The target is the ryanodine receptor Ryr from Bacteroidales.

Target sequence: MTKTKYEPHPVDTSDISLPAELTPLIDDMCRNVHEVWAATRIAQGWTYGARRDDAAKHHPCLVPYDDLTDEEREFDRNTSLETIKLILKLGFKINKG

Starting nanobody, numbered sequentially along the chain: DVQLVESGGGVVQPGGSLRLSCVASGYTVSTYDNGWYRQAPGKEREKVAHIERGGSTYYADSAKGRFTISRDESKNTVYLQMNSLRPEDTAAYYCRAWDTDEKESYWGQGTLVTVSS

Here is the predicted structure of the unmutated complex.
């Protein structure tokens, strides 16, 4: 019996608009997404290098969040937006307590 | 292996339209976020349009209502439709793909758009 080929189907969040009041939340999330990613890479033996080099375990984003360029911070923003939009799509509301 | 090649730039009059194309190879356009940036002489590069891998789109305030980002998976191409062009839209336009999981980005070489009367 041949297994069916796996075909991922992420939830479609294209109809979700991000409420403007969540902008400070996104900023905080971006910083923490970076810190978690960097901590994991450092624990795996990675260090800073101007270009990514998998053999040498160098990555240009292994710097403090505030030293990232705007273009580099967009990775963290992309990750954060995917999560928040899913929460909103699933019918939850996000309020600061 | 990822390559992005822009085309469709040129010289147009104010009020004109252009469609920029970004042909991708080495990945499927729906698996990364894609965007268009522009850089005018003496200015910093700015994002003008973004399409998430899930399909959501975002635009800079200067582009809203005039520019439309889209993609065509069958041609593995990302587009920027630019309408109602203004002299301040004159810039080199760059396509970008984000590999968010690996924190890698890929850029095209750029295509020049000149809007002059």

All structures and outcomes here come from computed predictions of the interface, not from measurements of binding.

## Trial 1: Proline in CDR1

What does Asp33Pro do to a binder residue that hydrogen bonds to the target's Asn78 and sits near its Glu82? The modelled interaction gets stronger, and this variant becomes the working design. Pro33 rests against Asn78. Removing the repulsion between two negative charges probably outweighs the lost hydrogen bond.

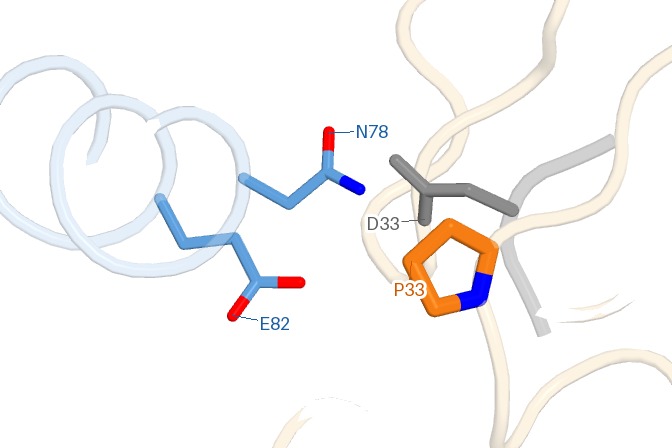
Asp33Pro beside Asn78 and Glu82, with the old side chain in gray, the new one in orange and target residues in blue. Only one of the repeated predictions is pictured each time, with dashes for its possible hydrogen bonds; the text goes by what most predictions agree on, which may be fewer bonds.

## Trial 2: A hydroxyl in CDR2

Does Tyr58Phe matter, given that Tyr58 hydrogen bonds to target Lys85? The modelled interaction stays about the same, so the working design keeps tyrosine. Phe58 has no consistent partner, and binder Tyr37, Arg96 and Trp98 lose polar contacts with target Glu74. These bonds appear to add little overall.

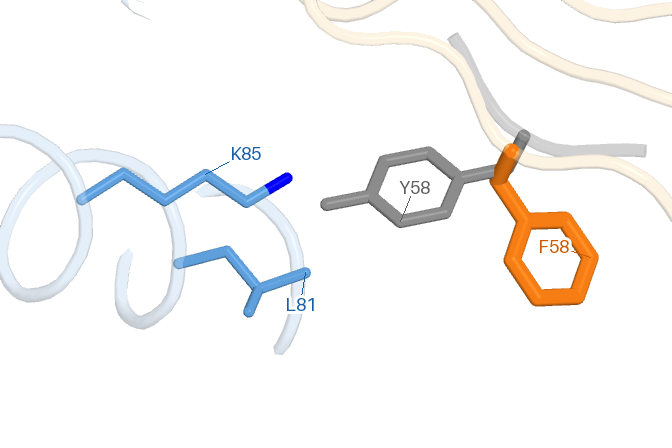
Tyr58Phe with target Leu81 and Lys85.

## Trial 3: Glutamate and tryptophan

What follows from Gly55Glu + Arg96Trp? In CDR2, Gly55 grazes target Ser14. In CDR3, Arg96 lies against target Glu71, hydrogen bonds to its backbone and forms a salt bridge with Glu74.

The modelled interaction gets much weaker, and the pair is dropped. No reliable pose emerges, so new contacts cannot be read. Both changes make the binder more negative, which may suit this acidic surface poorly.

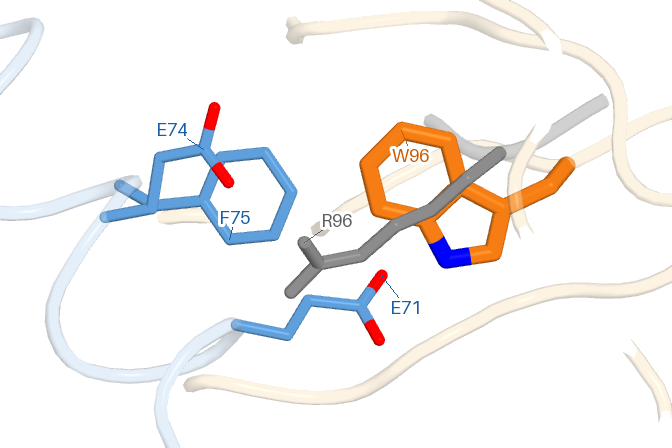
Arg96Trp with target Glu71, Glu74 and Phe75.

## Trial 4: A branched side chain at 58

What if Tyr58Ile removes the ring along with the hydroxyl that reaches target Lys85? Modelled strength holds roughly level, and the working design stands. Ile58 only brushes target Leu81, binder Ser56 settles against Lys85, and the same Glu74 contacts disappear as with phenylalanine. Position 58 seems to tolerate different hydrophobic shapes.

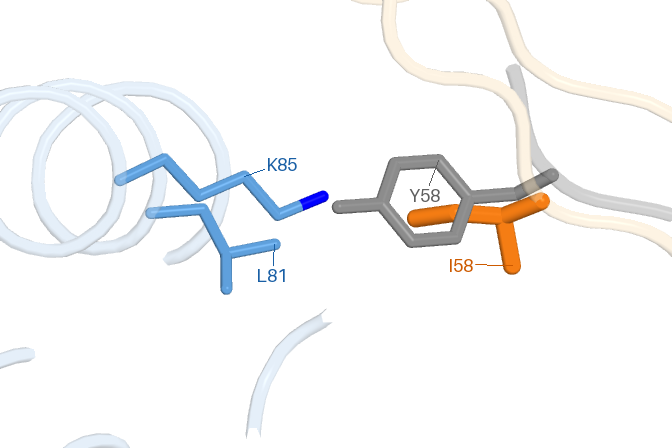
Tyr58Ile with target Leu81 and Lys85.

## Trial 5: Moving a negative charge

How does Glu52Leu + Thr100Asp fare? Glu52 in CDR2 forms a salt bridge with target Lys85, while Thr100 in CDR3 touches target Phe75.

Together they strengthen the modelled interaction, and both enter the working design. Leu52 lies along the target helix at Asn78, Leu81 and Glu82. Asp100 keeps Phe75 and hydrogen bonds to Asn78, and the backbones of binder Arg53 and Gly54 gain bonds to Glu82. Close packing and well-placed hydrogen bonds plausibly outweigh the salt bridge, though neither change can be credited alone.

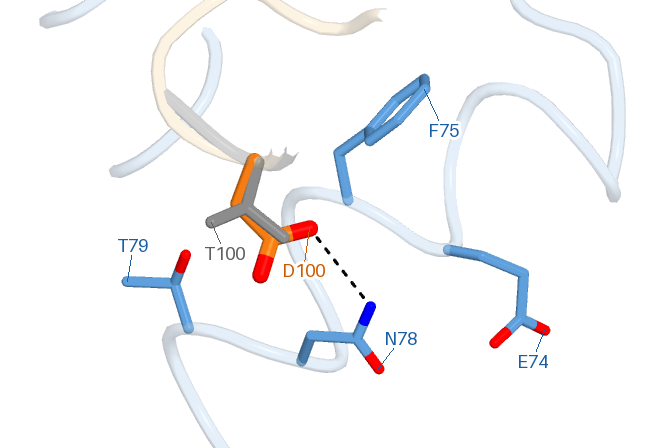
Thr100Asp among target Glu74, Phe75, Asn78 and Thr79.

## Trial 6: Aromatics in CDR1 and CDR2

What happens with Pro33Tyr + Gly55Trp, where the proline meets target Asn78 and the glycine skims target Ser14? The result is a weaker modelled interaction, and neither change is kept. Tyr33 still touches Asn78 and Trp55 reaches target Pro10. However, binder Leu52 leaves target Leu81, and the CDR2 backbone loses bonds to target Thr13 and Glu82. The added bulk may unseat that loop.

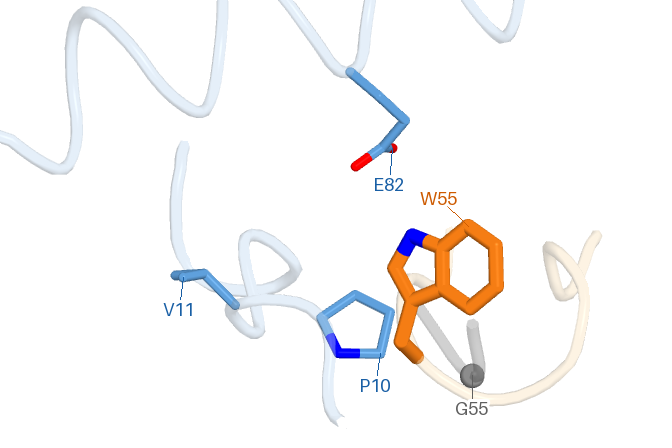
Gly55Trp near target Pro10, Val11 and Glu82, with the old binder laid onto the new pose.

## Trial 7: Positions 54, 58 and 99

What is the effect of Gly54Arg + Tyr58His + Asp99Glu? The backbone of Gly54 hydrogen bonds to target Thr13 and Glu82. Tyr58 now has no lasting contact, and Asp99 just reaches target Phe75.

The modelled interaction weakens sharply, leaving the working design as it was. The variant cannot be placed with confidence. Arginine may not fit where glycine brings the backbone so close to the target, but the other changes could contribute.

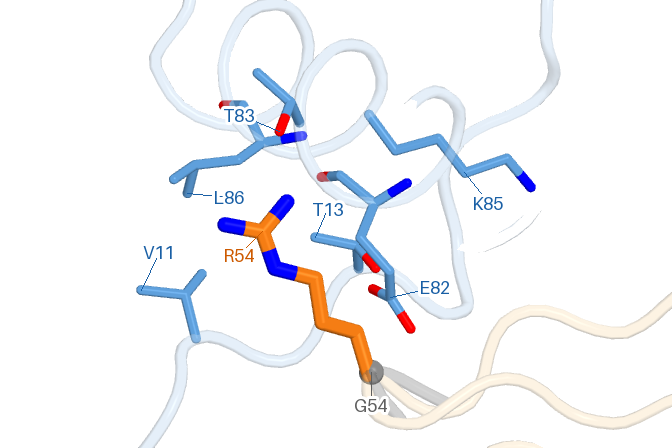
Gly54Arg near target Thr13, Glu82 and Lys85, with the variant laid onto the earlier design's pose.

## Trial 8: Neighboring aspartates

How does CDR3 respond to Asp99Glu + Asp100Pro? Asp99 grazes target Phe75, while Asp100 sits against Phe75 and hydrogen bonds to target Asn78.

This pair makes the modelled interaction weaker and is set aside. Glu99 remains peripheral, and Pro100 keeps only Phe75. Binder Gly54 and Asp101 also lose backbone bonds to target Glu82 and Arg41, respectively. Proline's side chain cannot hydrogen bond and its ring restricts the backbone, either of which could explain the loss.

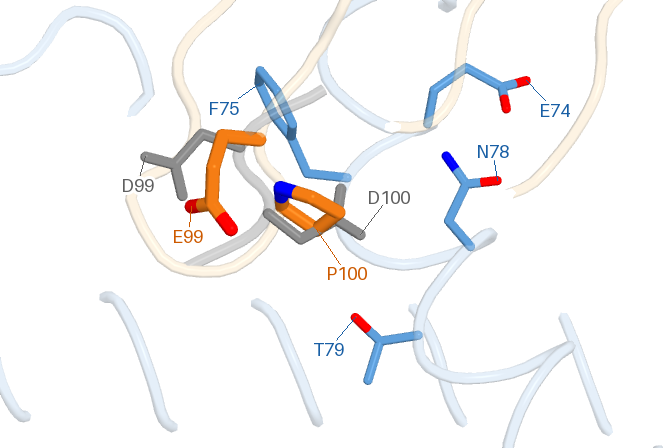
Asp99Glu + Asp100Pro with target Glu74, Phe75, Asn78 and Thr79.

## Trial 9: Methionine in CDR3

What does Trp98Met do, replacing a ring that lies on target Glu74 and Phe75? It gives a stronger modelled interaction and joins the working design. Met98 touches only Phe75, but binder Lys47 now presses against Glu74, and binder Arg96 and Trp107 against target Glu71. A slimmer, flexible side chain probably lets its neighbors sit closer.

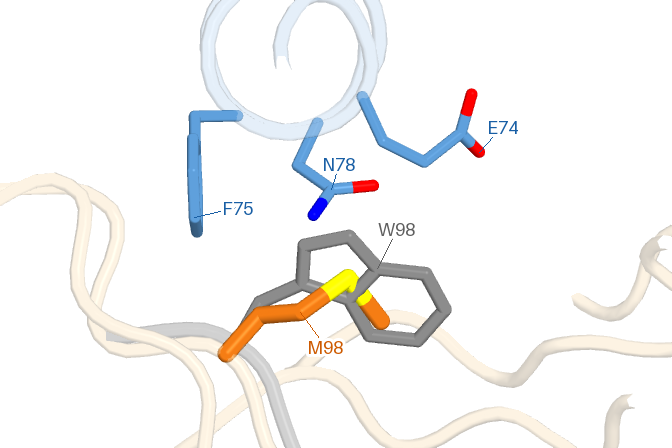
Trp98Met with target Glu74, Phe75 and Asn78.

## Trial 10: Positions 52, 53 and 103

Where does Leu52Tyr + Arg53Gly + Lys103Pro lead? Leu52 contacts target Asn78, Leu81 and Glu82, and the Arg53 backbone bonds to Glu82. Lys103 lies against target Trp37, Cys61 and Phe75, pairs with Asp76 and bonds through its backbone to His59.

The modelled interaction is far weaker, and the changes are discarded. There is no dependable pose to inspect. Losing two positive charges and lysine's long reach is a plausible cause, as is crowding by tyrosine.

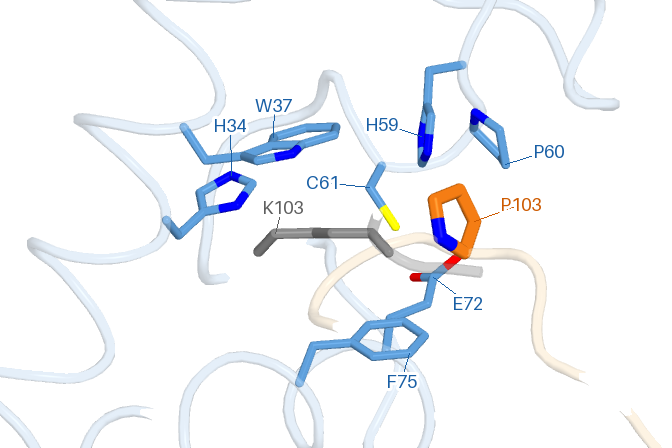
Lys103Pro near target Trp37, His59, Cys61 and Phe75, with the variant laid onto the earlier design's pose.

## Trial 11: Positions 30, 34 and 101

What comes of Ser30Trp + Asn34His + Asp101Ala? Neither Ser30 nor Asn34 in CDR1 has a regular target partner, and Asp101 uses only its backbone to bond to target Trp37.

The modelled interaction grows stronger, and the working design takes all three. Trp30 lies against target His9 and Pro10 and hydrogen bonds to the Pro8 backbone. Binder His34 makes no stable contact, Ala101 keeps the backbone bond, and binder His50 gains a bond to target Asn78. The new tryptophan patch is an appealing explanation, but it is not tested alone.

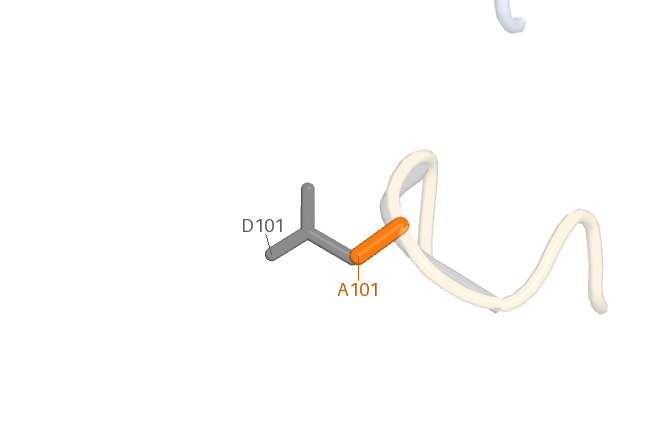
Asp101Ala, with no target residue close enough to be drawn.

## Trial 12: Phenylalanine at 100

How does Asp100Phe play out? The aspartate touches target Phe75 and hydrogen bonds to Asn78, but sits near the like charge of Glu82.

A much weaker modelled interaction results, so aspartate stays. Phe100 reaches target Val33, Trp37 and Phe75 while abandoning Asn78, and binder Trp30 loses its bond to target Pro8. As with proline, hydrophobic contact seems a poor substitute for the polar link to Asn78.

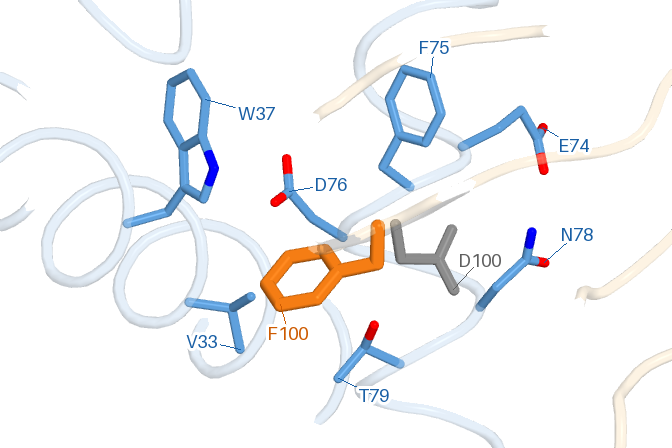
Asp100Phe among target Val33, Trp37, Phe75 and Asn78.

## Trial 13: Tyrosine at 53

What does Arg53Tyr do where arginine touches target Pro10 and holds Glu82 by both a salt bridge and a backbone bond? It weakens the modelled interaction and is not kept. Tyr53 still lies against both residues but makes neither polar contact, and binder Leu52 slips off Glu82. This acidic spot apparently prefers a positive partner.

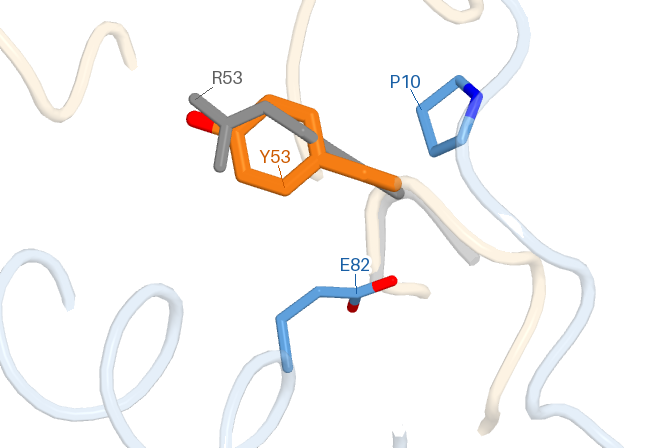
Arg53Tyr with target Pro10 and Glu82.

## Trial 14: Rings at 55 and 96

What about Gly55His + Arg96Tyr? Gly55 brushes target Ser14, and Arg96 rests on target Glu71 and bonds to its backbone.

The modelled interaction becomes far weaker, and the working design is unchanged. His55 meets target Asp12, but Tyr96 loses Glu71 and scarcely reaches Glu74. Binder His50 and Asp100 both lose their bonds to target Asn78. Arg96 may help position the binder on the helix, though its effect cannot be separated from that of Gly55.

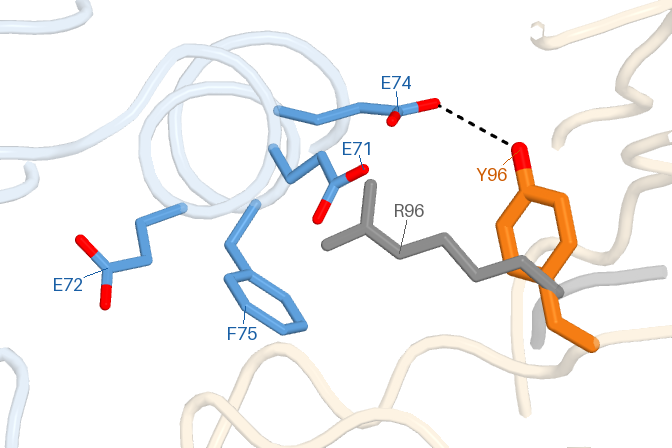
Arg96Tyr with target Glu71, Glu72, Glu74 and Phe75.

## Trial 15: A shorter acid

Does Glu104Asp make a difference where CDR3 leans on target Arg52? The modelled interaction is essentially unchanged, and glutamate remains. Asp104 forms a salt bridge with that arginine in place of the packing contact, suggesting that either acid suits this positive neighbor.

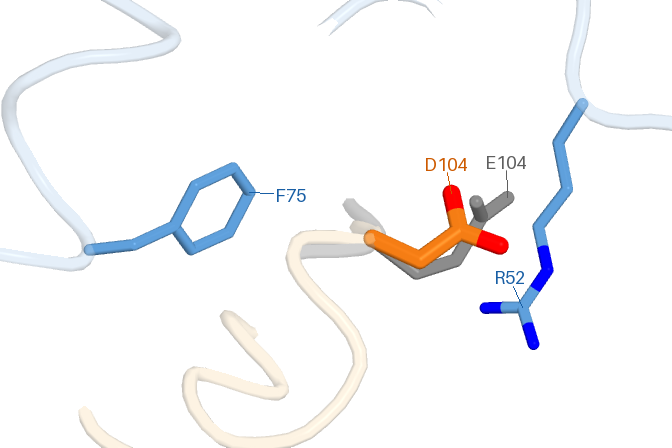
Glu104Asp with target Arg52 and Phe75.

## Trial 16: A longer polar side chain

What does Ser56Gln bring to a position that hydrogen bonds to target Lys85 and the Thr13 backbone? The modelled interaction gets weaker, so serine is retained. Gln56 touches target Thr13, Ser14 and Lys85 and adds a bond to Thr13. It gives up the Lys85 bond, however, and binder Trp30 loses its bond to target Pro8. The extra length may shift the neighboring loops.

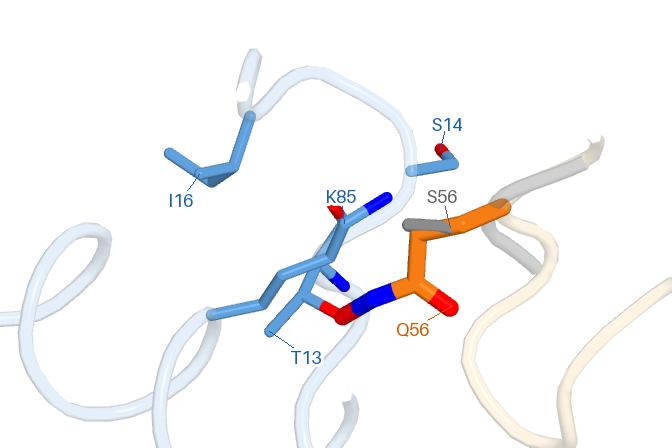
Ser56Gln with target Thr13, Ser14, Ile16 and Lys85.

## Trial 17: Positions 33, 102 and 103

How does the binder take Pro33Lys + Glu102Trp + Lys103Arg? Pro33 touches target Asn78, Glu102 forms salt bridges with target Arg41 and Arg52, and Lys103 pairs with target Asp76.

The modelled interaction turns much weaker, and none is carried forward. Lys33 hydrogen bonds to Asn78 and Arg103 preserves lysine's contacts. Trp102 lies against target Arg41, Trp46 and Arg52 without balancing either arginine's charge. The missing salt bridges are a likely cause, although the changes are not tested separately.

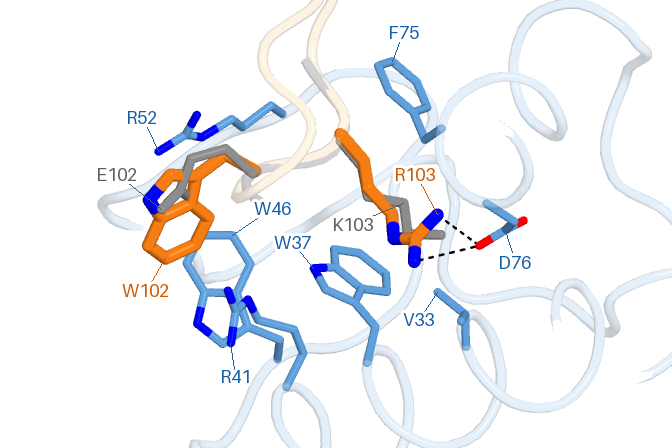
Glu102Trp + Lys103Arg with target Trp37, Arg41, Trp46, Arg52 and Asp76.

## Trial 18: Redistributing bulk

What results from Trp30Ser + Met98Leu + Ala101Phe? Trp30 engages target Pro8, His9 and Pro10, Met98 touches target Phe75, and the Ala101 backbone bonds to target Trp37.

The modelled interaction comes out weaker, so the working design stands. Ser30 loses the whole patch, while Leu98 contacts target Glu74 and Phe75, and Phe101 keeps the backbone bond. This fits a useful role for Trp30 without isolating it.

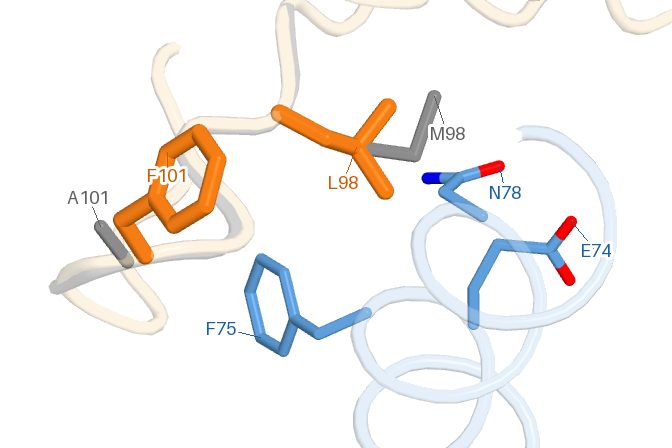
Met98Leu + Ala101Phe with target Glu74, Phe75 and Asn78.

## What this target wants

The best design is the one from trial 11, carrying Ser30Trp + Asp33Pro + Asn34His + Glu52Leu + Trp98Met + Thr100Asp + Asp101Ala. Its modelled interaction is far stronger than that of the starting nanobody.

Final sequence: DVQLVESGGGVVQPGGSLRLSCVASGYTVWTYPHGWYRQAPGKEREKVAHILRGGSTYYADSAKGRFTISRDESKNTVYLQMNSLRPEDTAAYYCRAMDDAEKESYWGQGTLVTVSS

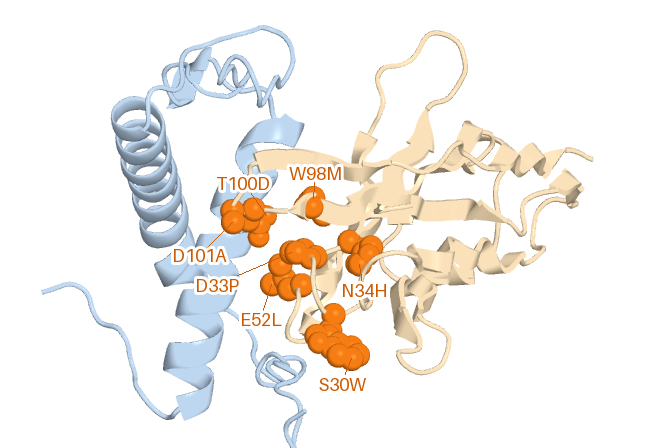
The final complex, with the target in pale blue, the binder in pale orange and side chains that differ from the start as orange spheres.

Along the target's acidic helix from Glu71 to Glu82, the predictions favor positive binder residues: Arg45 and Arg96 at Glu71, Lys47 at Glu74, Lys103 at Asp76 and Arg53 at Glu82. Of these, only Arg53 is tested alone. Between them, the predictions favor moderately sized nonpolar side chains at binder positions 33, 52 and 98, and an aspartate at 100 that hydrogen bonds to target Asn78.

At the edges, combined changes point to a tryptophan at binder position 30 against target His9 and Pro10, and an acid at 102 facing target Arg41 and Arg52. Binder position 58 accepts tyrosine, phenylalanine or isoleucine, and 104 accepts either acid.

The predictions argue against enlarging the binder's Gly54, Gly55 and Ser56 turn, putting proline or phenylalanine at 100, or trading well-placed charges for aromatic rings, even when those rings find new surface to touch.